# Side-chain swaps in a minibinder against the putative nuclease HARBI1

The target, from the putative nuclease HARBI1 of Acalyptratae: MNEFQVRQYINGFESLGFPQVLGAIDGCHIEVRPAEEDAVDYYNYKGWYSTVLLALVDARCRFIYINVGSPGRCNDSSIFESSYLKSQLAQSSLFKDMSRQIWSINVPVVLLGDSAFKLDEHLMKPYPFCVNQPSDKKKFNFLFSRNVEEWWRMLSVI

The starting 88-residue minibinder: RRARLRALLNSTGAGNPVLRKLIEEIQKAMAEDDDDDDLTEDIINVILKAFDEDPDFFKNHTLTIFIKWDDDDDDDDDSVKVLLHVHN

A model of the two together, with the target as the first chain:
């Protein structure tokens, strides 16, 4: 991934009202048949055997990063924390030079995650629902859900 | 067909028969697909099939796939690239 690609992805989300966003990230459990000696590692919290597919989707709902093979026992946050994607966001000079000042705050390049992810320097998540939630937070939650849901829909058609 | 593509292995595992077969199947899927959405689904299905066929290989490996989309190119030469990175 190079500087021009990252700018294209950021511009896509900025046109939707989300500055500094590289993509939306989520995990999906995919059914597998593990070897007997490994089965415990793949048994997920839903009661079946899986590997986790962690995907990053751009503003046009295209997959730009896919990480697969984590055992189904792992949760999305732990998979992201140990992922190649996280290491690149934290360590690559490419992303360090792309921080931008927004409302007097220096904002790095970030991902959008769901509530299952931990807050991180490079990961934002939807605001909690409340009765008096500002409209920009409601718009943020709607757009986040739409982008992630569309790539899941494509996977489920298979 | 837009997806004239290169699947690249960026690990020292280029001689590995399992990875070589996986790359060949991804390249075949990329050559057969016309739709950007179908391409991603087909690549994922190839990976999942490989996982089912050789689970011992995948118990110690995680695959990372980068897909480069070229949105600003007006000519018909496709520049969608797939990079596979194998991790322990």
């Amino acid at each position: 991934m190079n500087e021009f690609q990252v700018r294209q992805y950021i511009n896509g989300f900025e046109s939707l009202g989300f500055p500094q966003v590289l993509g939306a990230i989520d995990g999906c459990h995919i059914e597998v048949r593990p070897a007997e000696e490994d089965a415990v590692d793949y048994y997920n919290y839903k009661g079946w055997y899986s590997t986790v597919l962690l995907a990053l989707v751009d503003a046009r709902c295209r997959f730009i990063y896919i990480n697969v093979g984590s055992p189904g026992r792992c949760n999305d946050s732990s998979i992201f924390e140990s992922s190649y994607l996280k290491s690149q966001l934290a360590q690559s000079s490419l992303f360090k030079d792309m921080s931008r000042q927004i409302w007097s705050i220096n904002v790095p390049v970030v991902l959008l995650g769901d509530s299952a992810f931990k807050l991180d320097e490079h990961l934002m998540k939807p605001y909690p629902f409340c009765v008096n939630q500002p409209s920009d937070k409601k718009k943020f939650n709607f757009l986040f859900s739409r982008n992630v849901e569309e790539w899941w829909r494509m996977l489920s058609v298979i | 067909r837009r997806a004239r593509l290169r699947a690249l292995l960026n690990s020292t595992g280029a001689g590995n028969p399992v990875l070589r077969k996986l790359i060949e199947e991804i390249q075949k899927a990329m050559a057969e697909d016309d739709d950007d959405d179908d391409l991603t689904e087909d690549i994922i299905n190839v990976i999942l099939k490989a996982f089912d066929e050789d689970p011992d290989f995948f118990k110690n490996h995680t695959l990372t796939i980068f897909i480069k989309w070229d949105d600003d190119d007006d000519d018909d030469d496709d520049s969608v690239k797939v990079l596979l990175h194998v991790h322990n």

The binder's second strand pairs with a target strand through backbone hydrogen bonds to Ile64, Ile66 and Val68. Its second helix covers a hydrophobic target surface that includes Ile30, Leu53 and Phe63. At the margins, target Asp38, Arg60 and Arg62 form salt bridges with the binder.

All structures and binding outcomes here are computed predictions, not measurements. Each design modifies the parent, meaning the best design so far.

## Design 1: D37E/T62A

Binder Asp37, in the second helix, rests against target Met154, while Thr62, in the pairing strand, grazes target Asn67 through Ser70. The design scores below the parent. It has no reliable bound structure, so contacts cannot explain the loss.

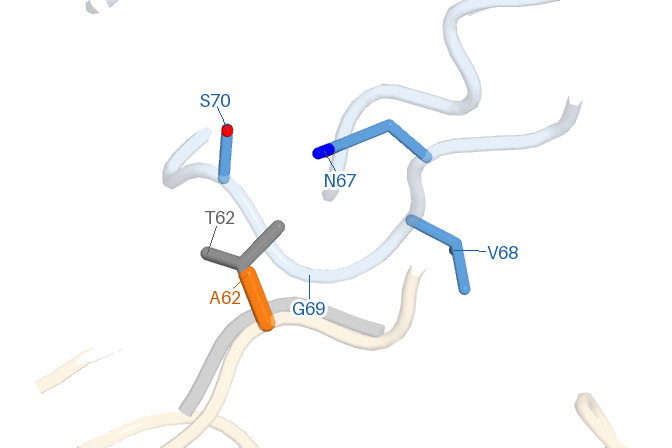
T62A near target Asn67 through Ser70, with the old side chain gray, the new one orange and target residues blue. Here and below, any dashes link polar atoms that lie close in one sampled model; only those that persist from model to model count as bonds in the text.

## Design 2: T40V/K68E

Binder Thr40 in the helix touches target Phe63, and Lys68 in the strand touches target Gln5. The pair is predicted to stabilize the complex greatly and is carried forward. Val40 keeps the contact while trading a hydroxyl for a methyl, which probably suits an aromatic neighbor. Glu68 hydrogen-bonds to target Gln5 and the Met1 backbone. Either swap could account for the gain.

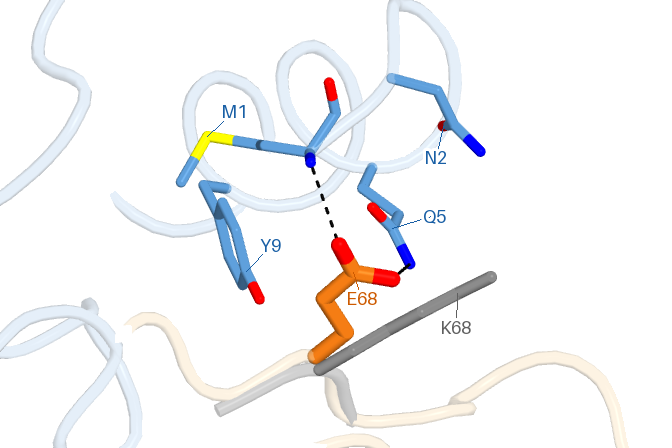
K68E with target Met1, Asn2, Gln5 and Tyr9.

## Design 3: D37T/I65T

Binder Asp37 now only brushes target Met154, and Ile65 pairs its backbone with target Ile66. This design scores far below the parent and yields no dependable pose. Threonine suits strands, but its polarity may weaken the packing around position 65.

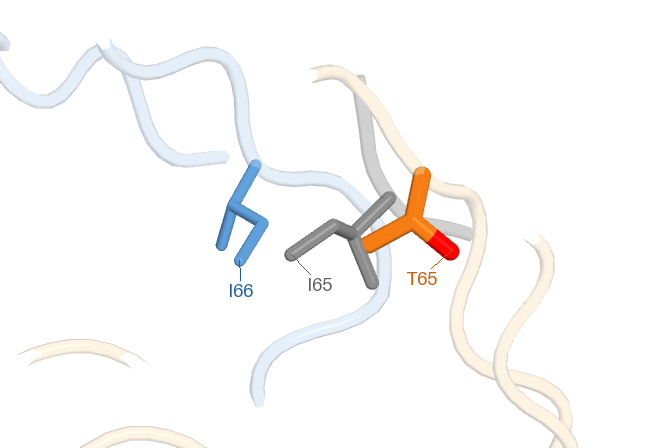
I65T beside target Ile66.

## Design 4: E41A/N45K

On the binder helix, Glu41 skims target Leu155 through Val157, and Asn45 has no steady partner. The design scores level with the parent, which is retained. Neither new residue holds a target contact, suggesting that these positions contribute little.

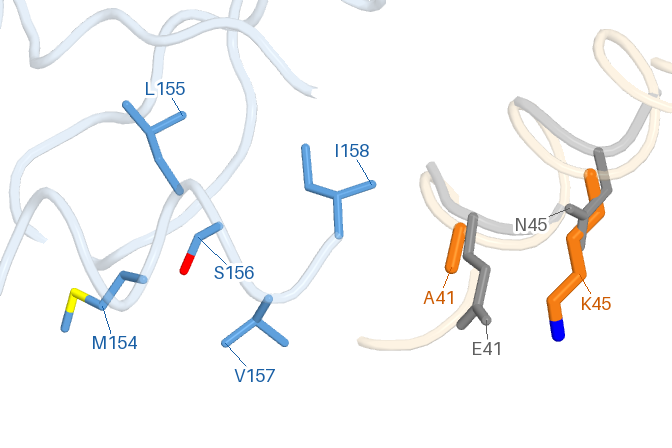
E41A/N45K near target Met154 through Ile158.

## Design 5: F51H/I67R

Binder Phe51 lies against target Val32 and Tyr42. Binder Ile67 touches target Phe63 and Ile64, pairing with the latter's backbone. The swaps are predicted to destabilize the complex severely. No credible pose emerges, but placing a charged arginine against hydrophobic residues is a plausible cost.

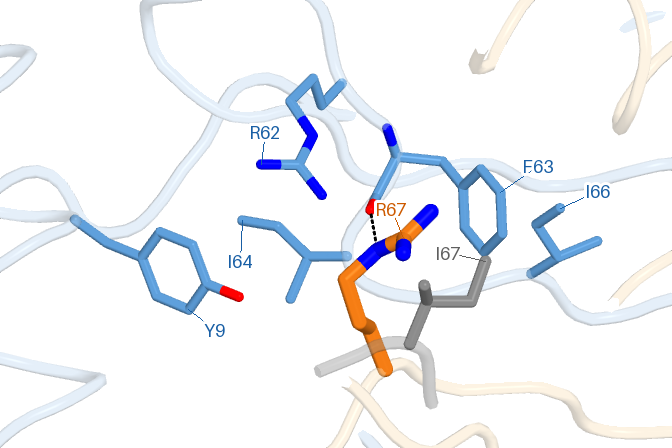
I67R among target Tyr9, Arg62, Phe63, Ile64 and Ile66.

## Design 6: I67D/D71E

Binder Ile67 changes along with Asp71, a loop residue that forms salt bridges with target Arg60 and Arg62. The result underperforms the parent in silico. The binder shifts, Asp67 meets target Met1 instead of pairing with Ile64, and Glu71 makes neither salt bridge. Both losses probably matter, despite a new bridge from binder Asp33 to target Arg62.

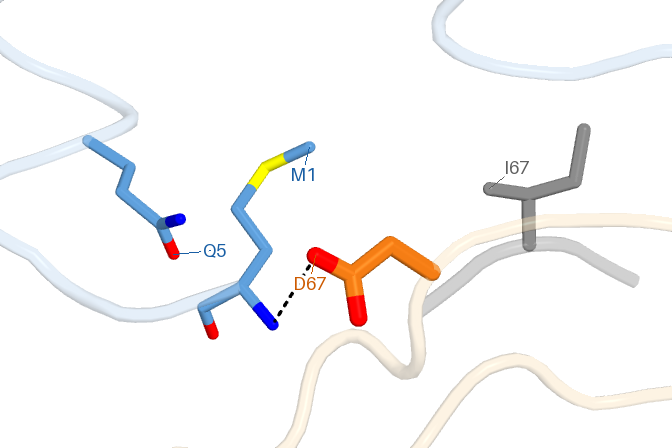
I67D near target Met1 and Gln5, with the old binder laid onto the new pose.

## Design 7: L48I/T64E

Binder Leu48 in the helix contacts target Ile30, and Thr64 in the strand contacts target Tyr65. This design scores above the parent and replaces it. Ile48 preserves its contact. Glu64 reaches further than threonine, hydrogen-bonding to target Tyr65 and the backbones of Tyr84 and Leu85. Carboxylates suit the free amides at the start of a helix, making this a likely source of the gain, although the swaps are not tested separately.

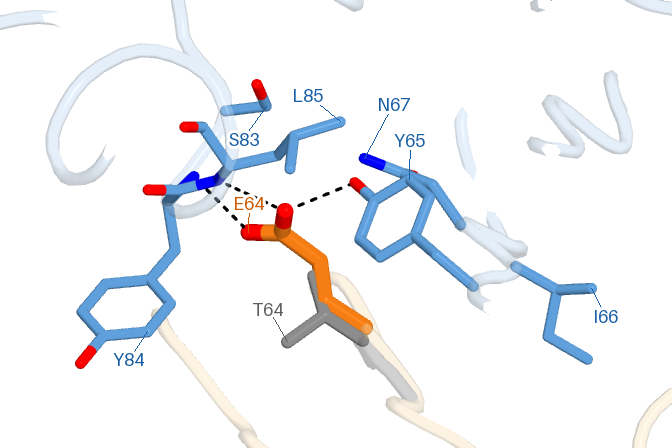
T64E with target Tyr65, Asn67, Ser83, Tyr84 and Leu85.

## Design 8: D38E/V40I

Binder Asp38 has no lasting target contact, while Val40 sits on target Phe63. Predicted stability is essentially unchanged, and the parent stays. Glu38 remains unengaged and Ile40 keeps the contact, so there appears to be room for a slightly larger β-branched residue.

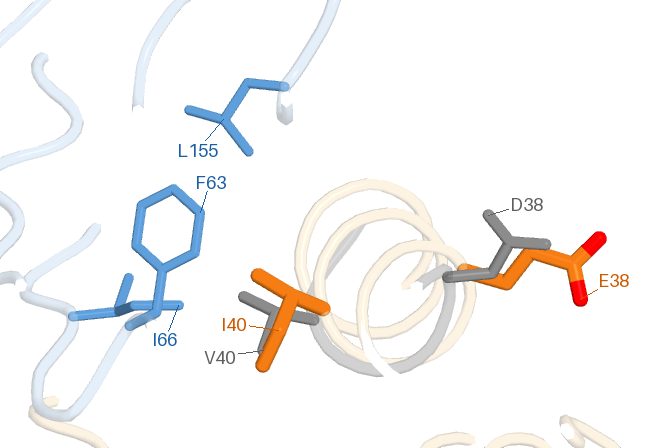
D38E/V40I near target Phe63, Ile66 and Leu155.

## Design 9: V40W/I44V

Binder Val40 touches target Phe63, and Ile44, a helical turn away, touches target Leu53 and Ile66. The design underperforms badly in silico. Trp40 spreads onto target Cys28, Leu53 and Ala55, while Val44 moves to target Ile30. The bulky indole may push the helix out of its preferred seat, outweighing the added contacts.

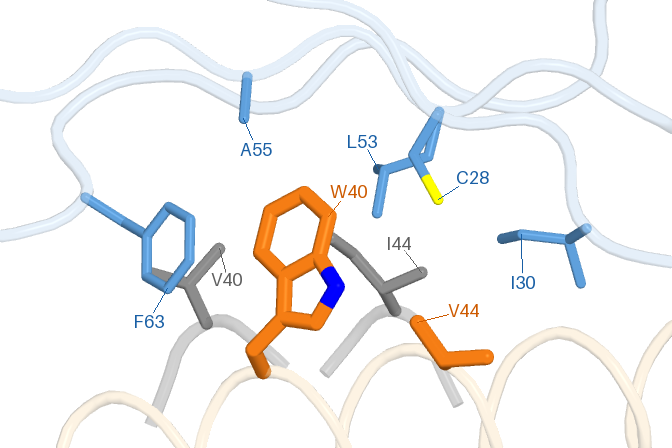
V40W/I44V with target Cys28, Ile30, Leu53, Ala55 and Phe63, with the old binder laid onto the new pose.

## Design 10: P55K/F66A

Binder Pro55, in the third helix, grazes target Arg33 and Ala35. In the strand, Phe66 covers target Tyr65, Tyr84 and Leu85. Together the swaps are predicted to destabilize the complex. Lys55 gains a hydrogen bond to the target Arg33 backbone, but Ala66 merely brushes target Ile64. The lost aromatic packing probably costs more than the bond returns.

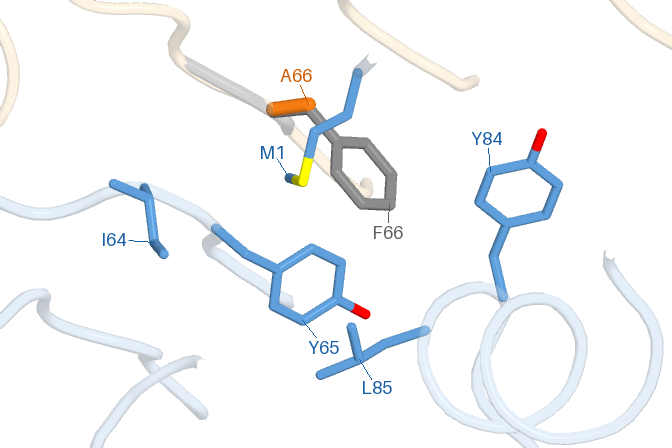
F66A with target Ile64, Tyr65, Tyr84 and Leu85.

## Design 11: F51L/E64F

Binder Phe51 contacts target Val32 and Tyr42, and Glu64 bonds to target Tyr65, Tyr84 and Leu85. The design scores far below the parent, with no trustworthy pose. Phenylalanine cannot reproduce the carboxylate's hydrogen bonds, a likely penalty, though Leu51 may contribute.

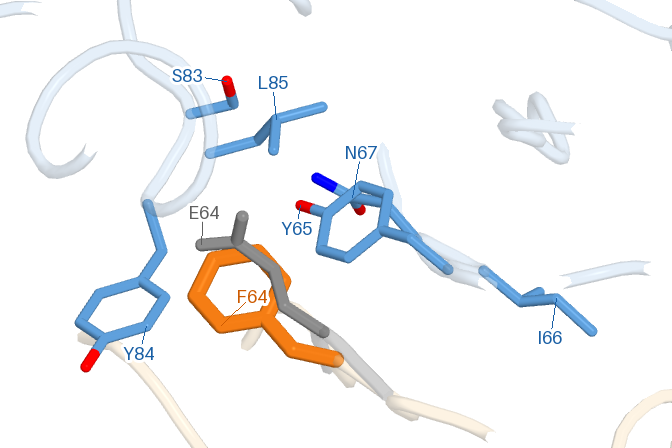
E64F beside target Tyr65, Tyr84 and Leu85.

## Design 12: F58S/T62M

Binder Phe58 lightly touches target Tyr42 and Gly69, as Thr62 does target Asn67 and Val68. A large destabilization is predicted. Ser58 forms a backbone hydrogen bond with target Tyr42 and Met62 meets target Asn67, but binder Phe51 leaves its former partners. Phe58 may support the binder's local shape despite having little target contact.

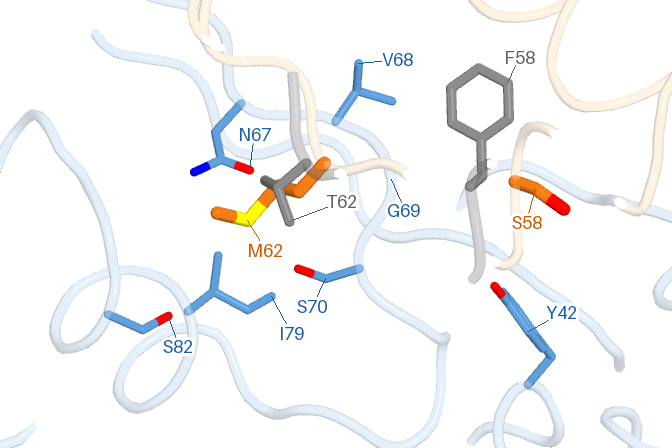
F58S/T62M near target Tyr42 and Asn67 through Ser70.

## Design 13: E68S/D72E

Binder Glu68 hydrogen-bonds to target Met1 and Gln5, while loop residue Asp72 skims target Phe4. The design ties with the parent in silico and is not kept. Ser68 makes only glancing contacts, and Glu72 makes no steady ones. The Glu68 bonds thus seem dispensable, hinting that Design 2 gains from Val40 or from removing lysine.

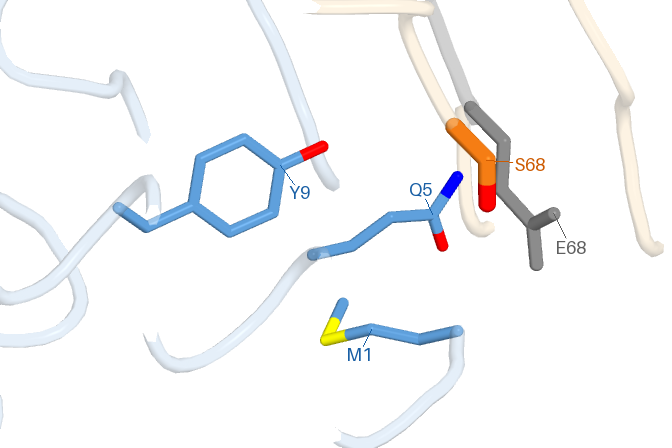
E68S with target Met1, Gln5 and Tyr9.

## Design 14: V40L/P55A

Binder Val40 rests on target Phe63, and Pro55 lies at the edge of target Arg33 and Ala35. This pair scores far below the parent. Leu40 keeps its partner, but Ala55 has none, and binder Ile44 loses target Ile66. Leucine's branching may fit less well than that of valine or isoleucine, or the third helix may depend on proline's rigidity.

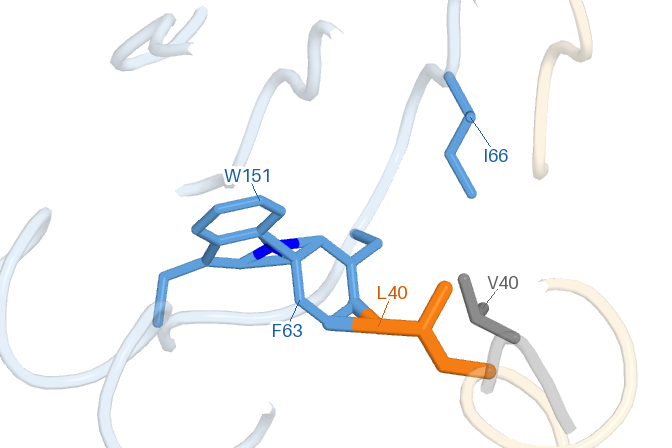
V40L near target Phe63, Ile66 and Trp151.

## Design 15: F51L/L63T

Binder Phe51 leans on target Val32 and Tyr42, while Leu63 pairs with the backbone of target Val68. In silico, the design underperforms by a wide margin. Thr63 keeps the pairing, but Leu51 only grazes the target, and binder Ile44 slips from target Leu53 and Ile66 to Phe63. Either swap may unsettle the helix packing.

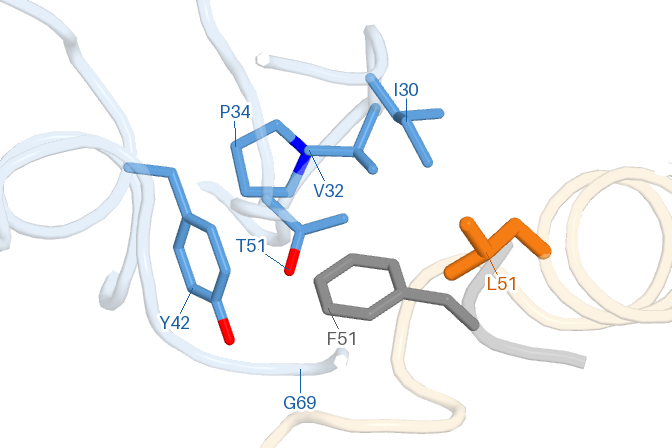
F51L among target Ile30, Val32, Tyr42 and Thr51.

## Design 16: D37F/F51K

Binder Asp37 has no steady contact in this parent, and Phe51 still touches target Val32 and Tyr42. The design outperforms the parent in silico, and both swaps are kept. Phe37 lies against target Met154, Val157 and Ile158, a hydrophobic patch well suited to its ring. Lys51 hydrogen-bonds to the target Gly69 backbone, and binder Ile48 adds contacts with target Thr51 and Val68. New anchors at both ends of the helix plausibly more than repay the loss of Phe51.

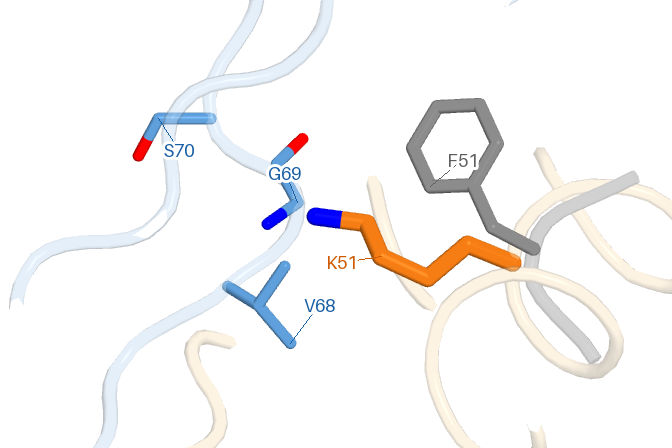
F51K with target Val68, Gly69 and Ser70, with the old binder laid onto the new pose.

## Design 17: I67Q/H85V

Binder Ile67 pairs with and lies against target Ile64, while His85, in the third strand, touches target Tyr84. The swaps are predicted to destabilize the complex sharply. Val85 keeps its contact, but Gln67 loses the backbone pairing and the binder shifts. As with arginine and aspartate, a polar residue at 67 seems unable to hold the strand in place.

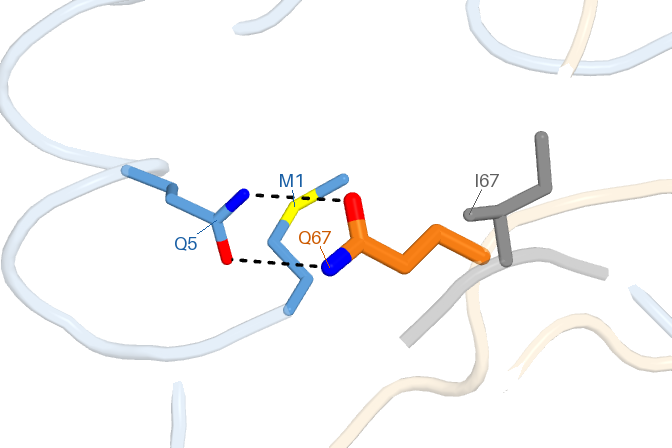
I67Q near target Met1 and Gln5, with the old binder laid onto the new pose.

## Design 18: K59R/D70E

Binder Lys59 forms a salt bridge with target Asp38, and loop residue Asp70 has no regular partner. The design scores about the same as the parent, which stands. Arg59 retains the bridge and Glu70 stays free, suggesting that charge matters more than shape at 59.

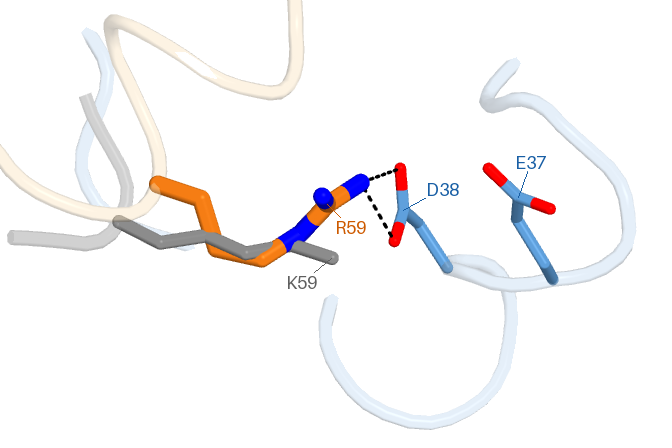
K59R beside target Glu37 and Asp38.

## The best design: D37F/T40V/L48I/F51K/T64E/K68E

Design 16, which inherits the swaps of Designs 2 and 7, is the best overall and scores far above the start.

Its sequence: RRARLRALLNSTGAGNPVLRKLIEEIQKAMAEDDDDFDLVEDIINVIIKAKDEDPDFFKNHTLEIFIEWDDDDDDDDDSVKVLLHVHN

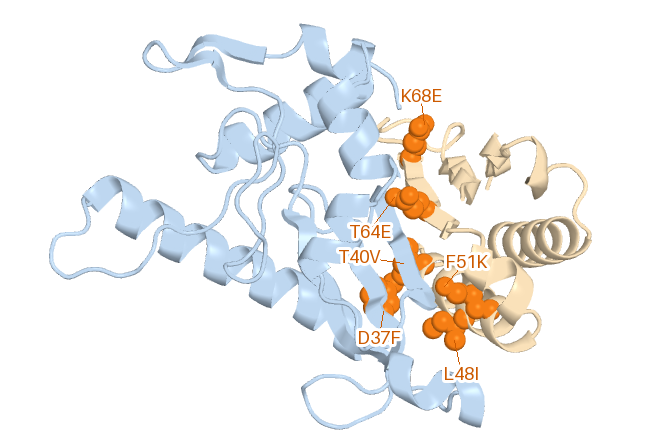
The final complex, with the target pale blue, the binder pale orange and side chains that differ from the start as orange spheres.

## What this target wants from a binder

The predictions favor a paired strand with hydrophobic residues at binder positions 65 and 67. On its other face, they favor Glu64 bonding to the backbone of target Tyr84 and Leu85, and an aromatic residue at 66 covering target Tyr65 and Tyr84.

Along the binder helix, they favor valine or isoleucine at 40 and aliphatic packing at 44, 47 and 48, flanked by Phe37 and Lys51, which are supported only as a pair. At the margins, the best models keep a positive charge at 59 facing target Asp38, with binder Trp69 and Asp71 engaging target Arg62.

The predictions disfavor polar residues at binder positions 65 and 67, tryptophan or leucine at 40, phenylalanine at 64, and small replacements for Phe58 or Phe66. Because every design carries two swaps, each preference is an inference, with the most consistent evidence at position 67.